The target is a bacterial HEPN domain-containing protein, or possibly one domain of it. Its binding site is mostly helical, with a cluster of acidic side chains beside an aromatic patch.

Target sequence: MDREEYERWLAQAKHTLASAERDAEEGDYDWASFKAQQAGEYALKGLLRGLGQAAHGHSLKRLLSVLEGTGVAIPPELLESAQELDIHYVPARYPDAYPEGSPFEFYNAKRAREALEAARRILTWVEDAWRAL

Starting design, an 82-residue minibinder: QSLSPDEYYDAPLQILERMRRRARRRARRRARRNGAPGLRARLRRISSRFFRAFLRLARAAEEHPDPEEALRAQLRILAELQ

Backbone model:
Amino acid sequence: MDREEYERWLAQAKHTLASAERDAEEGDYDWASFKAQQAGEYALKGLLRGLGQAAHGHSLKRLLSVLEGTGVAIPPELLESAQELDIHYVPARYPDAYPEGSPFEFYNAKRAREALEAARRILTWVEDAWRAL
Amino acid sequence: QSLSPDEYYDAPLQILERMRRRARRRARRRARRNGAPGLRARLRRISSRFFRAFLRLARAAEEHPDPEEALRAQLRILAELQ
């Protein structure tokens, strides 16, 4: 197990989540939602790299699938949180994918709050999973 | 010490976030000196412009499987913002 690699990625996850929370407080719900996805991504990659696994891509669902392949049990509610966050990873958010051609109408306070909650659940779960190793 | 593939893609995004924060800080400083009604709306417009640039950076990473080609495309996008 590589504790140093885990700790490096987890520190970045926590920093990113704090930054996402500040963006939401400032009304930047697009940035908050994206950074919530990044925080979840960094947390899951930290756990994978701590286990000595390669961790690539931006899909939280796929990262959880790789974790499950290592023998880690994935609660269904965590998979739901990963699915929620995966909608915030671009390129599915390109302007030409929206009726007006702008992502700002998609992002609002409610979506940012839900994304932050999902990211917190993933980060907490990762910490608990690491401690149980 | 080599970067992982994901760290390779993350550097342009970090540069973009620094540029966004600088632009917002400059707008706040100008408002303090000159009085700028609508500062909140202006800060929102700055953040939105940089979020659109972020979408382009993410698209470039997706469109170029070769990490070096992806980075070149992303650096061109960042240069256009300066």

On the target, Asp23, Glu26, Asp28 and Asp30 form the acidic cluster, while Trp31, Phe34 and Tyr107 form the aromatic patch. The starting binder meets the acids with Arg20, Arg21 and Arg24 on helix 1 and Arg44 on helix 2, and covers the patch with Phe51 and Phe54, also on helix 2.

All structures and outcomes here come from computation, with nothing measured at the bench. Each trial makes mutations in the parent, the best binder design up to that point, and is judged against it.

What does Arg44Lys + Leu55Tyr do on helix 2?

Prediction: The pair strongly destabilizes the complex. Binder Arg44 forms salt bridges with target Asp28 and Asp30, whereas lysine only grazes target Gly27 and Asp28. Tyrosine at 55 rests against target Pro91, where leucine meets Pro95. Lysine keeps the charge, so arginine's longer reach and forked head may matter, though the tyrosine could also contribute.

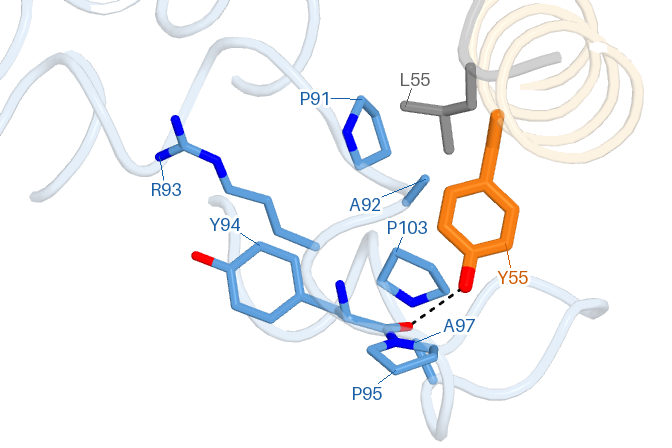
Leu55Tyr near target Pro91 and Pro95, with the old side chain gray, the new one orange and target residues blue. In every panel, a dashed line is a polar contact in that particular model; some don't hold up in repeat predictions, and the text doesn't count them.

How does Arg20Lys + Leu55Met fare?

Prediction: It destabilizes the complex. Lysine at 20 still lies against target Trp31 but lacks arginine's salt bridges to target Asp23 and Asp28. Position 55 trades target Pro95 for Phe34. Binder Arg44 also loses both its bridges, and new hydrogen bonds to target Gly27 and Asp30 apparently fail to compensate.

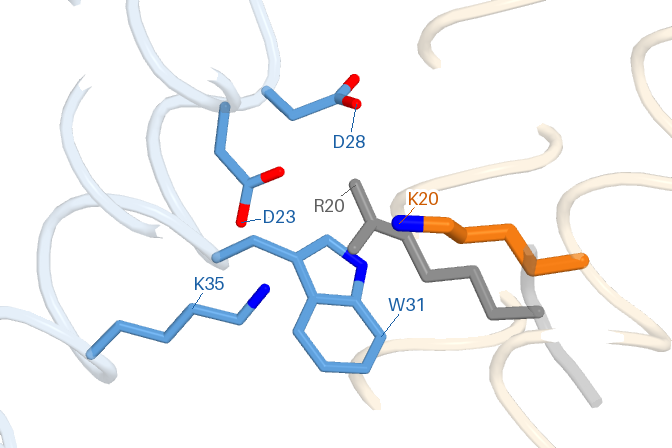
Arg20Lys beside target Asp23, Asp28, Trp31 and Lys35.

What happens with Arg44His + Ser47Lys, a turn apart on helix 2?

Prediction: The complex is greatly destabilized. In the parent, Arg44 bridges two target acids, and Ser47 hydrogen-bonds to target Asp28 and makes a backbone hydrogen bond with target Trp31. The variant cannot be placed reliably, so its contacts are unknown. Plausibly, histidine is too short and weakly charged, and lysine too long for serine's space.

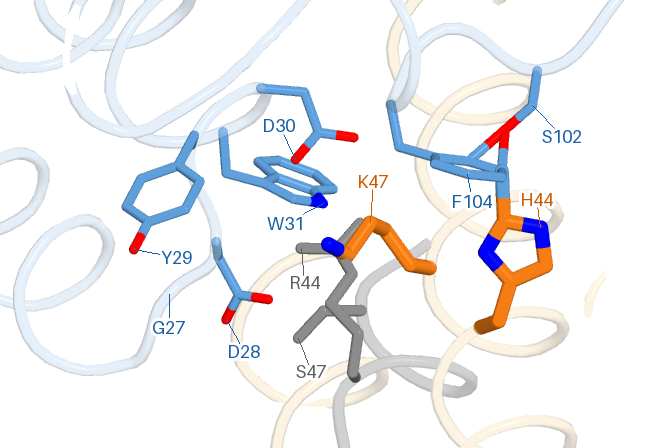
Ser47Lys and Arg44His with target Asp28, Asp30 and Trp31.

What about two phenylalanines, Leu13Phe + Ser47Phe?

Prediction: They destabilize the complex severely. The parent's Leu13, on helix 1, only brushes target Phe34 and Gln38. Again the variant's placement is too uncertain to give contacts. A phenyl ring at 47 cannot reproduce serine's hydrogen bond to target Asp28 and may crowd the interface.

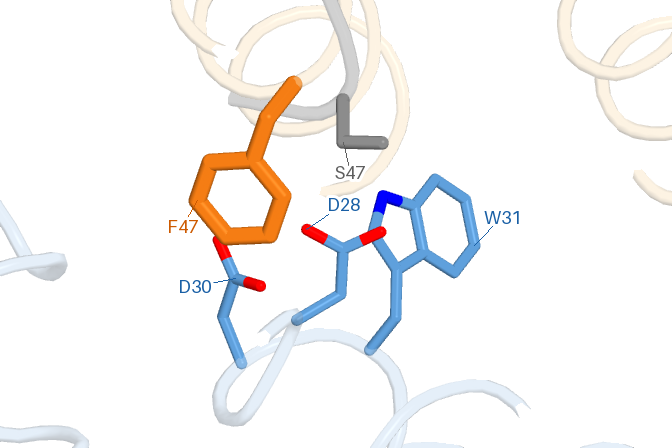
Ser47Phe near target Asp28, Asp30 and Trp31, with the variant laid onto the parent's pose.

How does the complex respond to Arg29Glu + Phe51Trp?

Prediction: It is stabilized, and this variant becomes the parent. Tryptophan at 51 touches the same target residues as phenylalanine: Asp30, Trp31, Phe34 and Tyr107. Its larger ring may cover them more fully. Position 29 has no lasting target contact either way, although glutamate could ease repulsion within arginine-rich helix 1. The trial does not separate these effects.

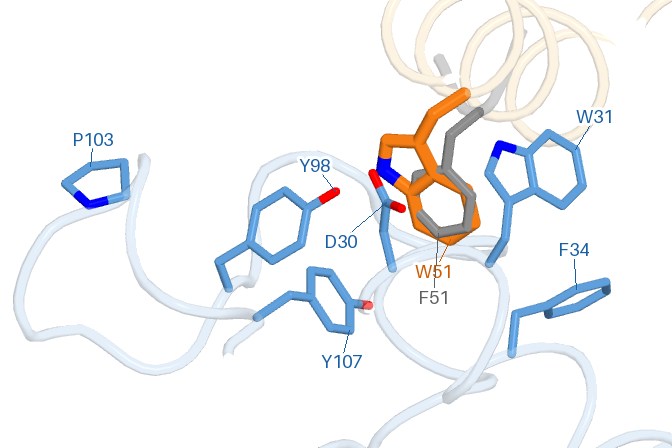
Phe51Trp among target Asp30, Trp31, Phe34 and Tyr107.

What follows from Ser4Pro + Arg24Tyr?

Prediction: A large destabilization follows. Position 24 exchanges salt bridges with target Glu26 and Asp28 for packing against Asp28 and Trp31, while proline in the binder's opening loop settles on target Trp9 and Gln12. The binder shifts, its Arg21 and Arg28 find new acidic partners, and its Arg44 loses both bridges. The new contacts seem a poor substitute for the original charge network.

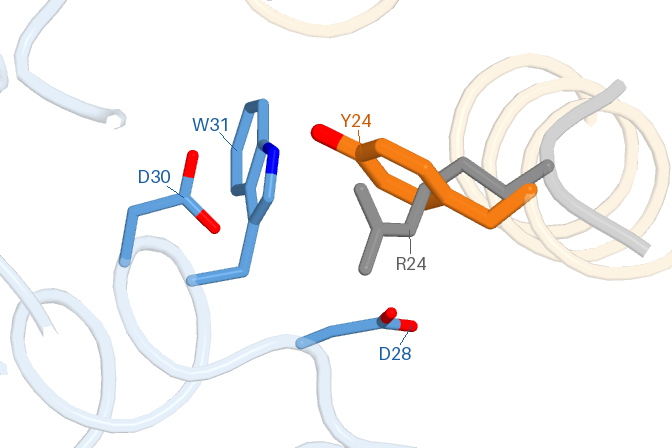
Arg24Tyr near target Asp28, Asp30 and Trp31, with the old binder laid onto the new pose.

What if two side chains shrink, as in Trp51Phe + Phe54Val?

Prediction: Stability is about the same, and the parent stays. Phenylalanine at 51 keeps tryptophan's partners. Valine at 54 retains target Trp31 and Phe34 but no longer reaches Ala92, and binder Arg28 loses its bridge to target Glu26. Position 54 appears not to need a ring, and the result cautions against crediting the earlier gain to tryptophan alone.

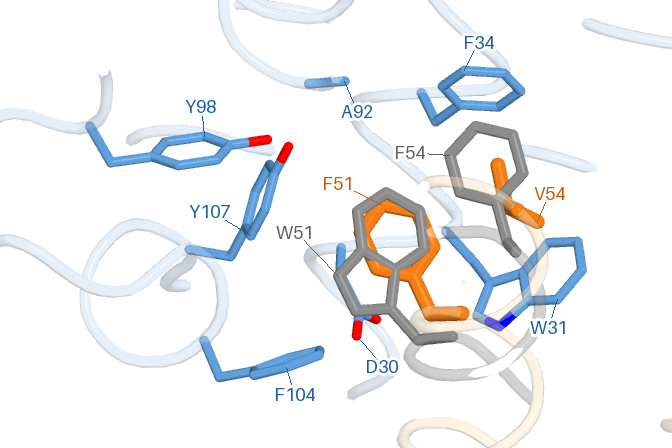
Trp51Phe and Phe54Val with target Trp31, Phe34, Ala92 and Tyr107.

Where does Arg44Tyr + Trp51His lead?

Prediction: The complex is much less stable. Tyrosine at 44 lies against target Asp30, Pro103, Phe104 and Tyr107 but forms no salt bridges. The smaller, more polar histidine at 51 keeps only target Trp31 and Phe34. As the binder moves, its Arg21 gains bridges while its Arg24 and Arg28 lose theirs to target Glu26. Lost charge and reduced aromatic coverage may both count.

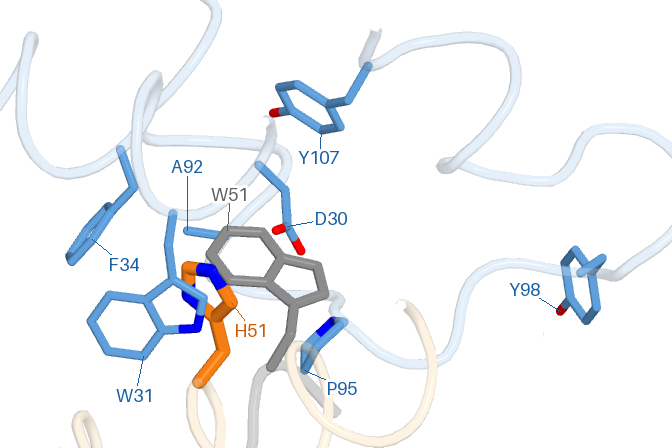
Trp51His beside target Asp30, Trp31, Phe34 and Tyr107.

What is the effect of Glu17Arg + Glu62Leu, one on each helix?

Prediction: Stability hardly changes, so neither is kept. Binder Glu17 pairs with target Lys35 but sits near the like-charged Asp23. Arginine instead touches target Trp31 and hydrogen-bonds to Gln38, while facing the positive Lys35. Leucine at 62 largely gives up contact with target Arg93. Gains and losses may cancel.

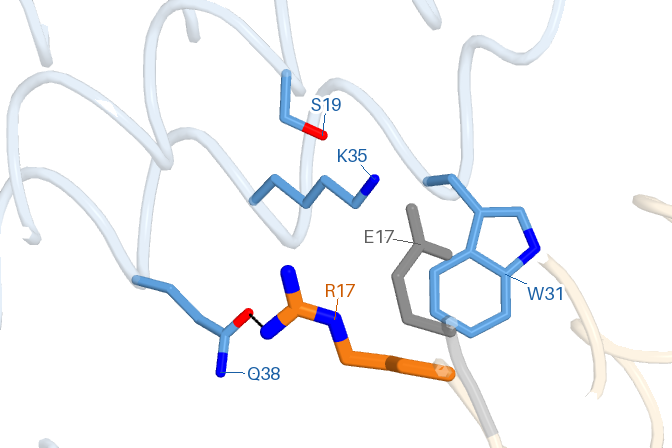
Glu17Arg with target Trp31, Lys35 and Gln38.

How does Arg44Leu + Trp51His compare with the parent?

Prediction: These mutations sharply destabilize the complex. Leucine at 44 leaves target Asp28 and Asp30 for Glu100, Pro103 and Phe104. Histidine at 51 adds a hydrogen bond to target Trp31 but loses Asp30 and Tyr107. The binder shifts, and its Ser47 switches from target Asp28 to Asp30. Once more, packing at 44 seems unable to replace salt bridges, though histidine may share the blame.

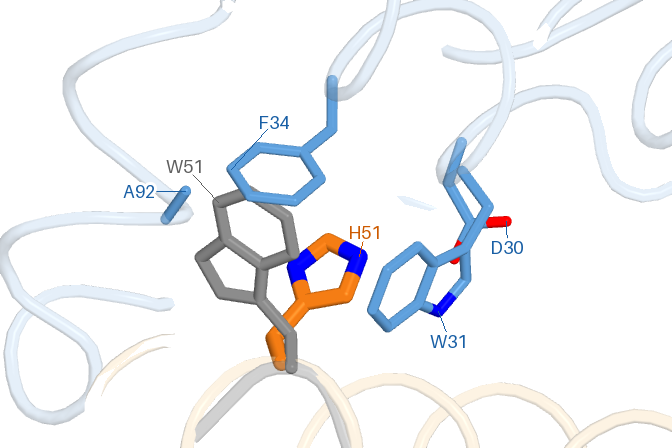
Trp51His near target Asp30, Trp31 and Phe34, with the old binder laid onto the new pose.

What comes of Arg21Trp + Glu62Asp?

Prediction: The complex is about as stable as before, and the parent remains. Binder Arg21 hydrogen-bonds to target Ser19 but lies near the positive Lys35; tryptophan makes no consistent contact. The shorter aspartate at 62 loses target Arg93 and just skims Ala92. Neither original contact appears essential.

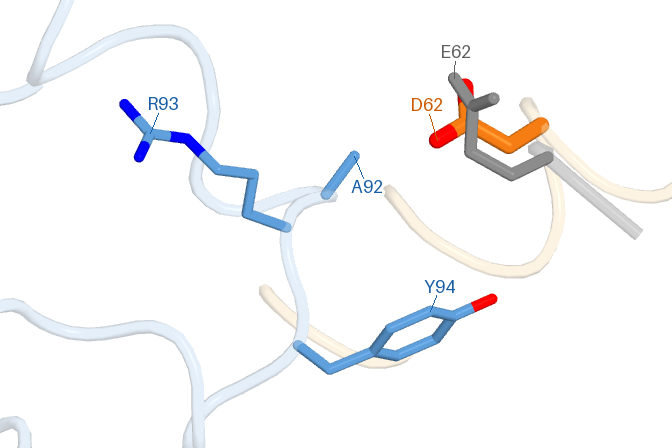
Glu62Asp beside target Ala92, Arg93 and Tyr94.

What do the added rings of Asp10Tyr + Leu16Phe do?

Prediction: They destabilize the complex. Asp10, in the binder's loop, hydrogen-bonds to target Tyr42, whereas tyrosine makes only glancing contact with target Gln38 and His58. On helix 1, either residue at 16 merely brushes target Trp31. The extra bulk gains little packing, and the lost hydrogen bond is one possible cost.

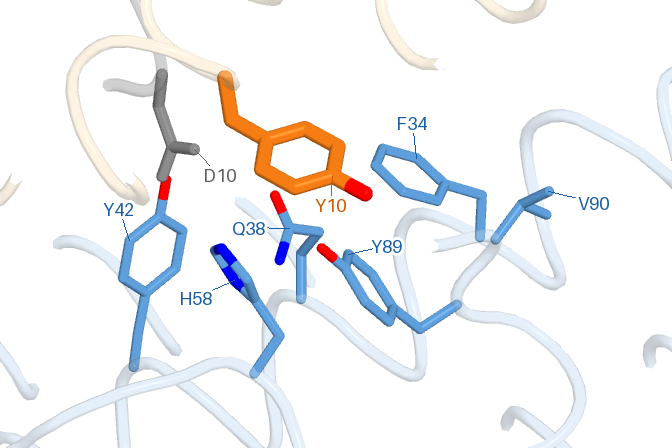
Asp10Tyr with target Gln38, Tyr42 and His58.

How does Arg20Met + Arg28His play out on helix 1?

Prediction: The complex loses stability. Methionine at 20 preserves packing with target Trp31 but cannot form salt bridges to Asp23 and Asp28. Histidine at 28 drops the bridge to target Glu26, and binder Glu17 parts from target Lys35. As with lysine at 20, touching the target's tryptophan seems to be only part of arginine's job.

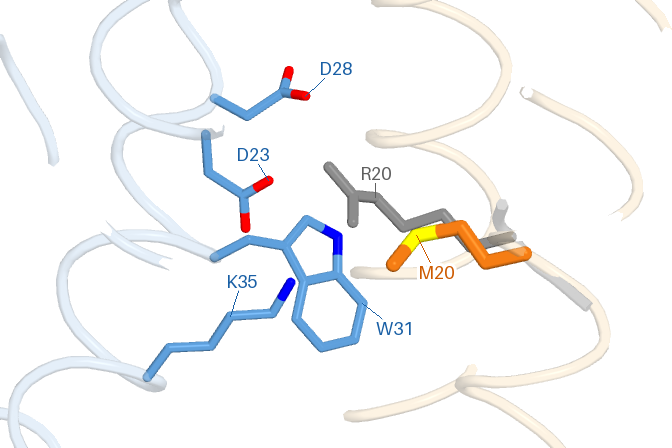
Arg20Met among target Asp23, Asp28, Trp31 and Lys35.

And Phe50Tyr + Phe54Leu on helix 2?

Prediction: Stability is essentially unchanged, and the pair is not carried forward. Position 50 stays at the fringe of target Trp31. Leucine at 54 holds target Trp31 and Phe34 while losing Ala92, and a shift in pose brings binder Leu16 against target Trp31. Like valine, leucine appears to supply enough nonpolar surface here.

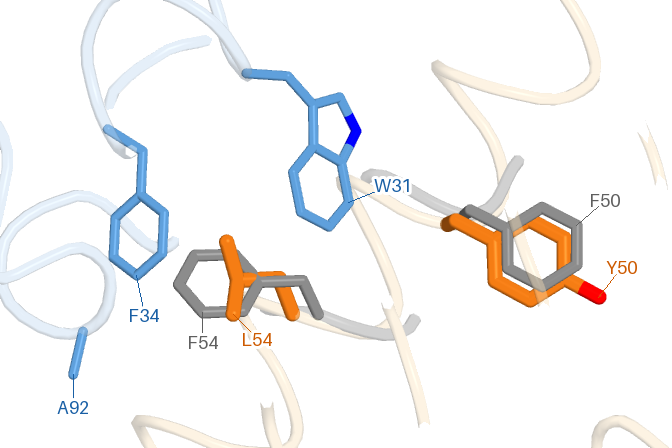
Phe54Leu and Phe50Tyr near target Trp31, Phe34 and Ala92.

What happens when the binder's loop takes Glu7Leu + Asp10Leu?

Prediction: The complex is neither stabilized nor destabilized appreciably, so the parent stands. Position 7 has no persistent target contact before or after, and leucine at 10 gives up the hydrogen bond to target Tyr42. That bond therefore looks dispensable, and the contacts leave the cost of Asp10Tyr + Leu16Phe unexplained.

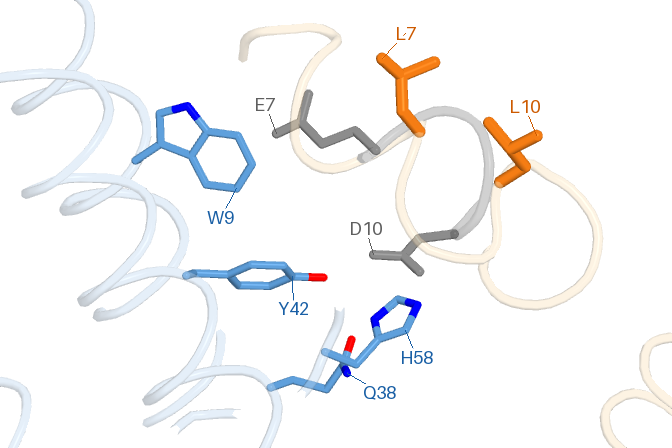
Asp10Leu and Glu7Leu with target Trp9, Gln38, Tyr42 and His58.

What does Ser2Glu + Glu7Arg do in the same loop?

Prediction: It leaves stability much as it is and is not kept. Glutamate at 2 just reaches target Arg8, where serine has no regular partner, and position 7 remains unengaged. Binder Ser47 gains packing against target Asp28. These loop charges are probably too peripheral to matter much.

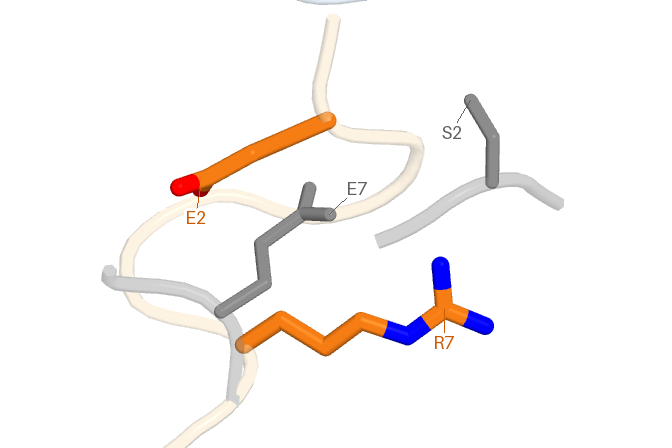
Ser2Glu and Glu7Arg, with the old binder laid onto the new pose and no target residue close enough to draw.

How is the complex affected by Asp6Leu + Arg20Trp?

Prediction: It is strongly destabilized. Leucine in the loop removes the salt bridge between binder Asp6 and target Lys45. Tryptophan at 20 rests on target Asp23 and Trp31, but its neutral ring cannot replace the bridges to target Asp23 and Asp28. Either loss may contribute, though every trial replacing binder Arg20 points the same way.

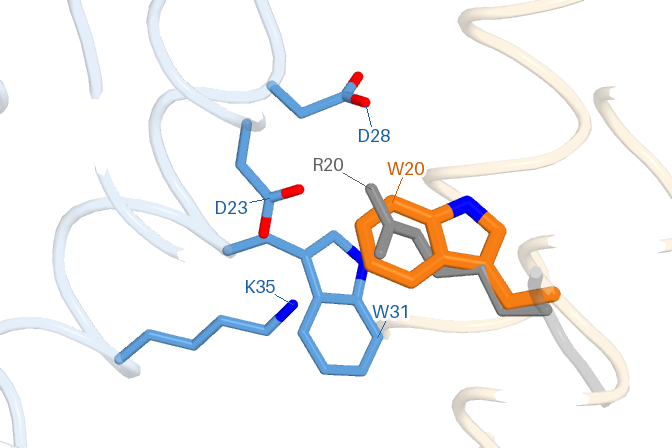
Arg20Trp beside target Asp23, Asp28, Trp31 and Lys35.

What results from Glu17Met + Leu55Ile?

Prediction: Together they stabilize the complex, and both pass into the new parent. Methionine at 17 gives up glutamate's salt bridge to target Lys35, but packs against target Trp31 and Lys35 and removes a negative charge near Asp23. At 55, leucine touches target Ala92, while isoleucine has no lasting partner. The contacts suggest methionine as the source of the gain, although it is not tested alone.

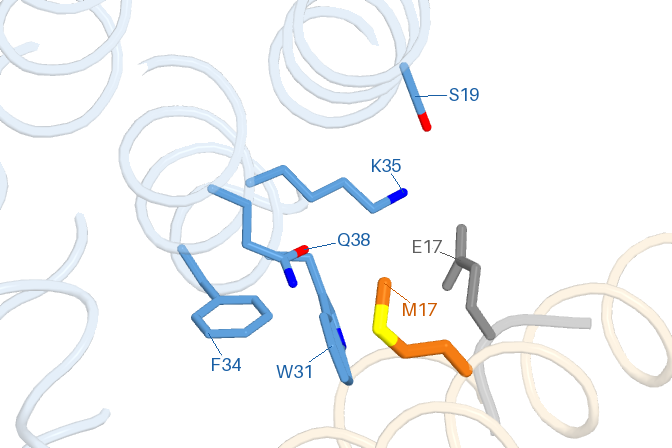
Glu17Met with target Trp31, Phe34 and Lys35.

How does Ser47Ala + Phe54Leu fare?

Prediction: This pair destabilizes the complex. Alanine at 47 keeps the backbone hydrogen bond with target Trp31 but loses serine's hydrogen bond and packing with Asp28. Leucine at 54 still covers target Trp31 and Phe34. Since Phe54Leu is tolerated alongside Phe50Tyr in the previous parent, the missing serine hydroxyl is the likelier cause.

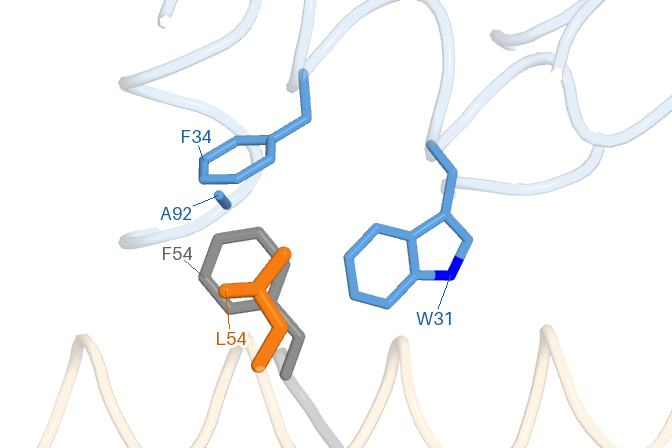
Phe54Leu near target Trp31, Phe34 and Ala92.

The best design overall carries Glu17Met + Arg29Glu + Phe51Trp + Leu55Ile, a combination predicted to stabilize the complex relative to the start, and its interface is modelled with confidence.

Final sequence: QSLSPDEYYDAPLQILMRMRRRARRRARERARRNGAPGLRARLRRISSRFWRAFIRLARAAEEHPDPEEALRAQLRILAELQ

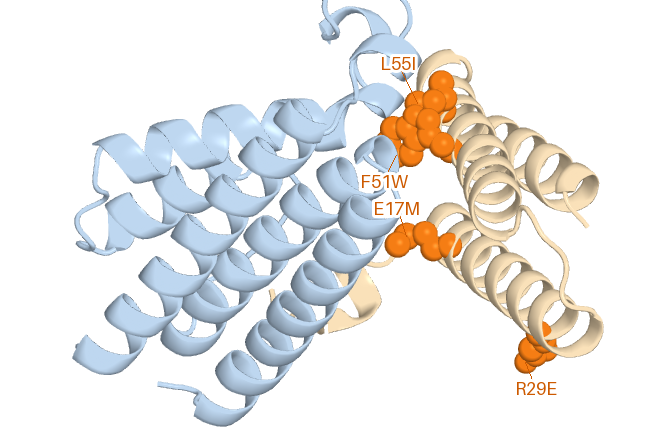
The whole final complex, with the target pale blue, the binder pale orange and side chains that differ from the start as orange spheres.

What, then, does this target want from a binder?

The predictions favor arginines facing the acidic cluster: binder Arg20 for target Asp23 and Asp28, binder Arg24 for target Glu26 and Asp28, and binder Arg44 for target Asp28 and Asp30. They also favor a small hydrogen-bonding serine at binder position 47, next to target Asp28.

Over target Trp31 and Phe34, they favor nonpolar binder side chains: tryptophan or phenylalanine at 51, phenylalanine or possibly a smaller hydrophobic residue at 54, and probably methionine at 17. Binder positions 2, 7, 21 and 62 appear more forgiving.

Because the mutations come in pairs, these preferences are inferences. On that evidence, the changes to avoid are replacing Ser47, putting histidine at 51, and giving up the binder's arginines at 20, 24 or 44, even for lysine at 20 or 44.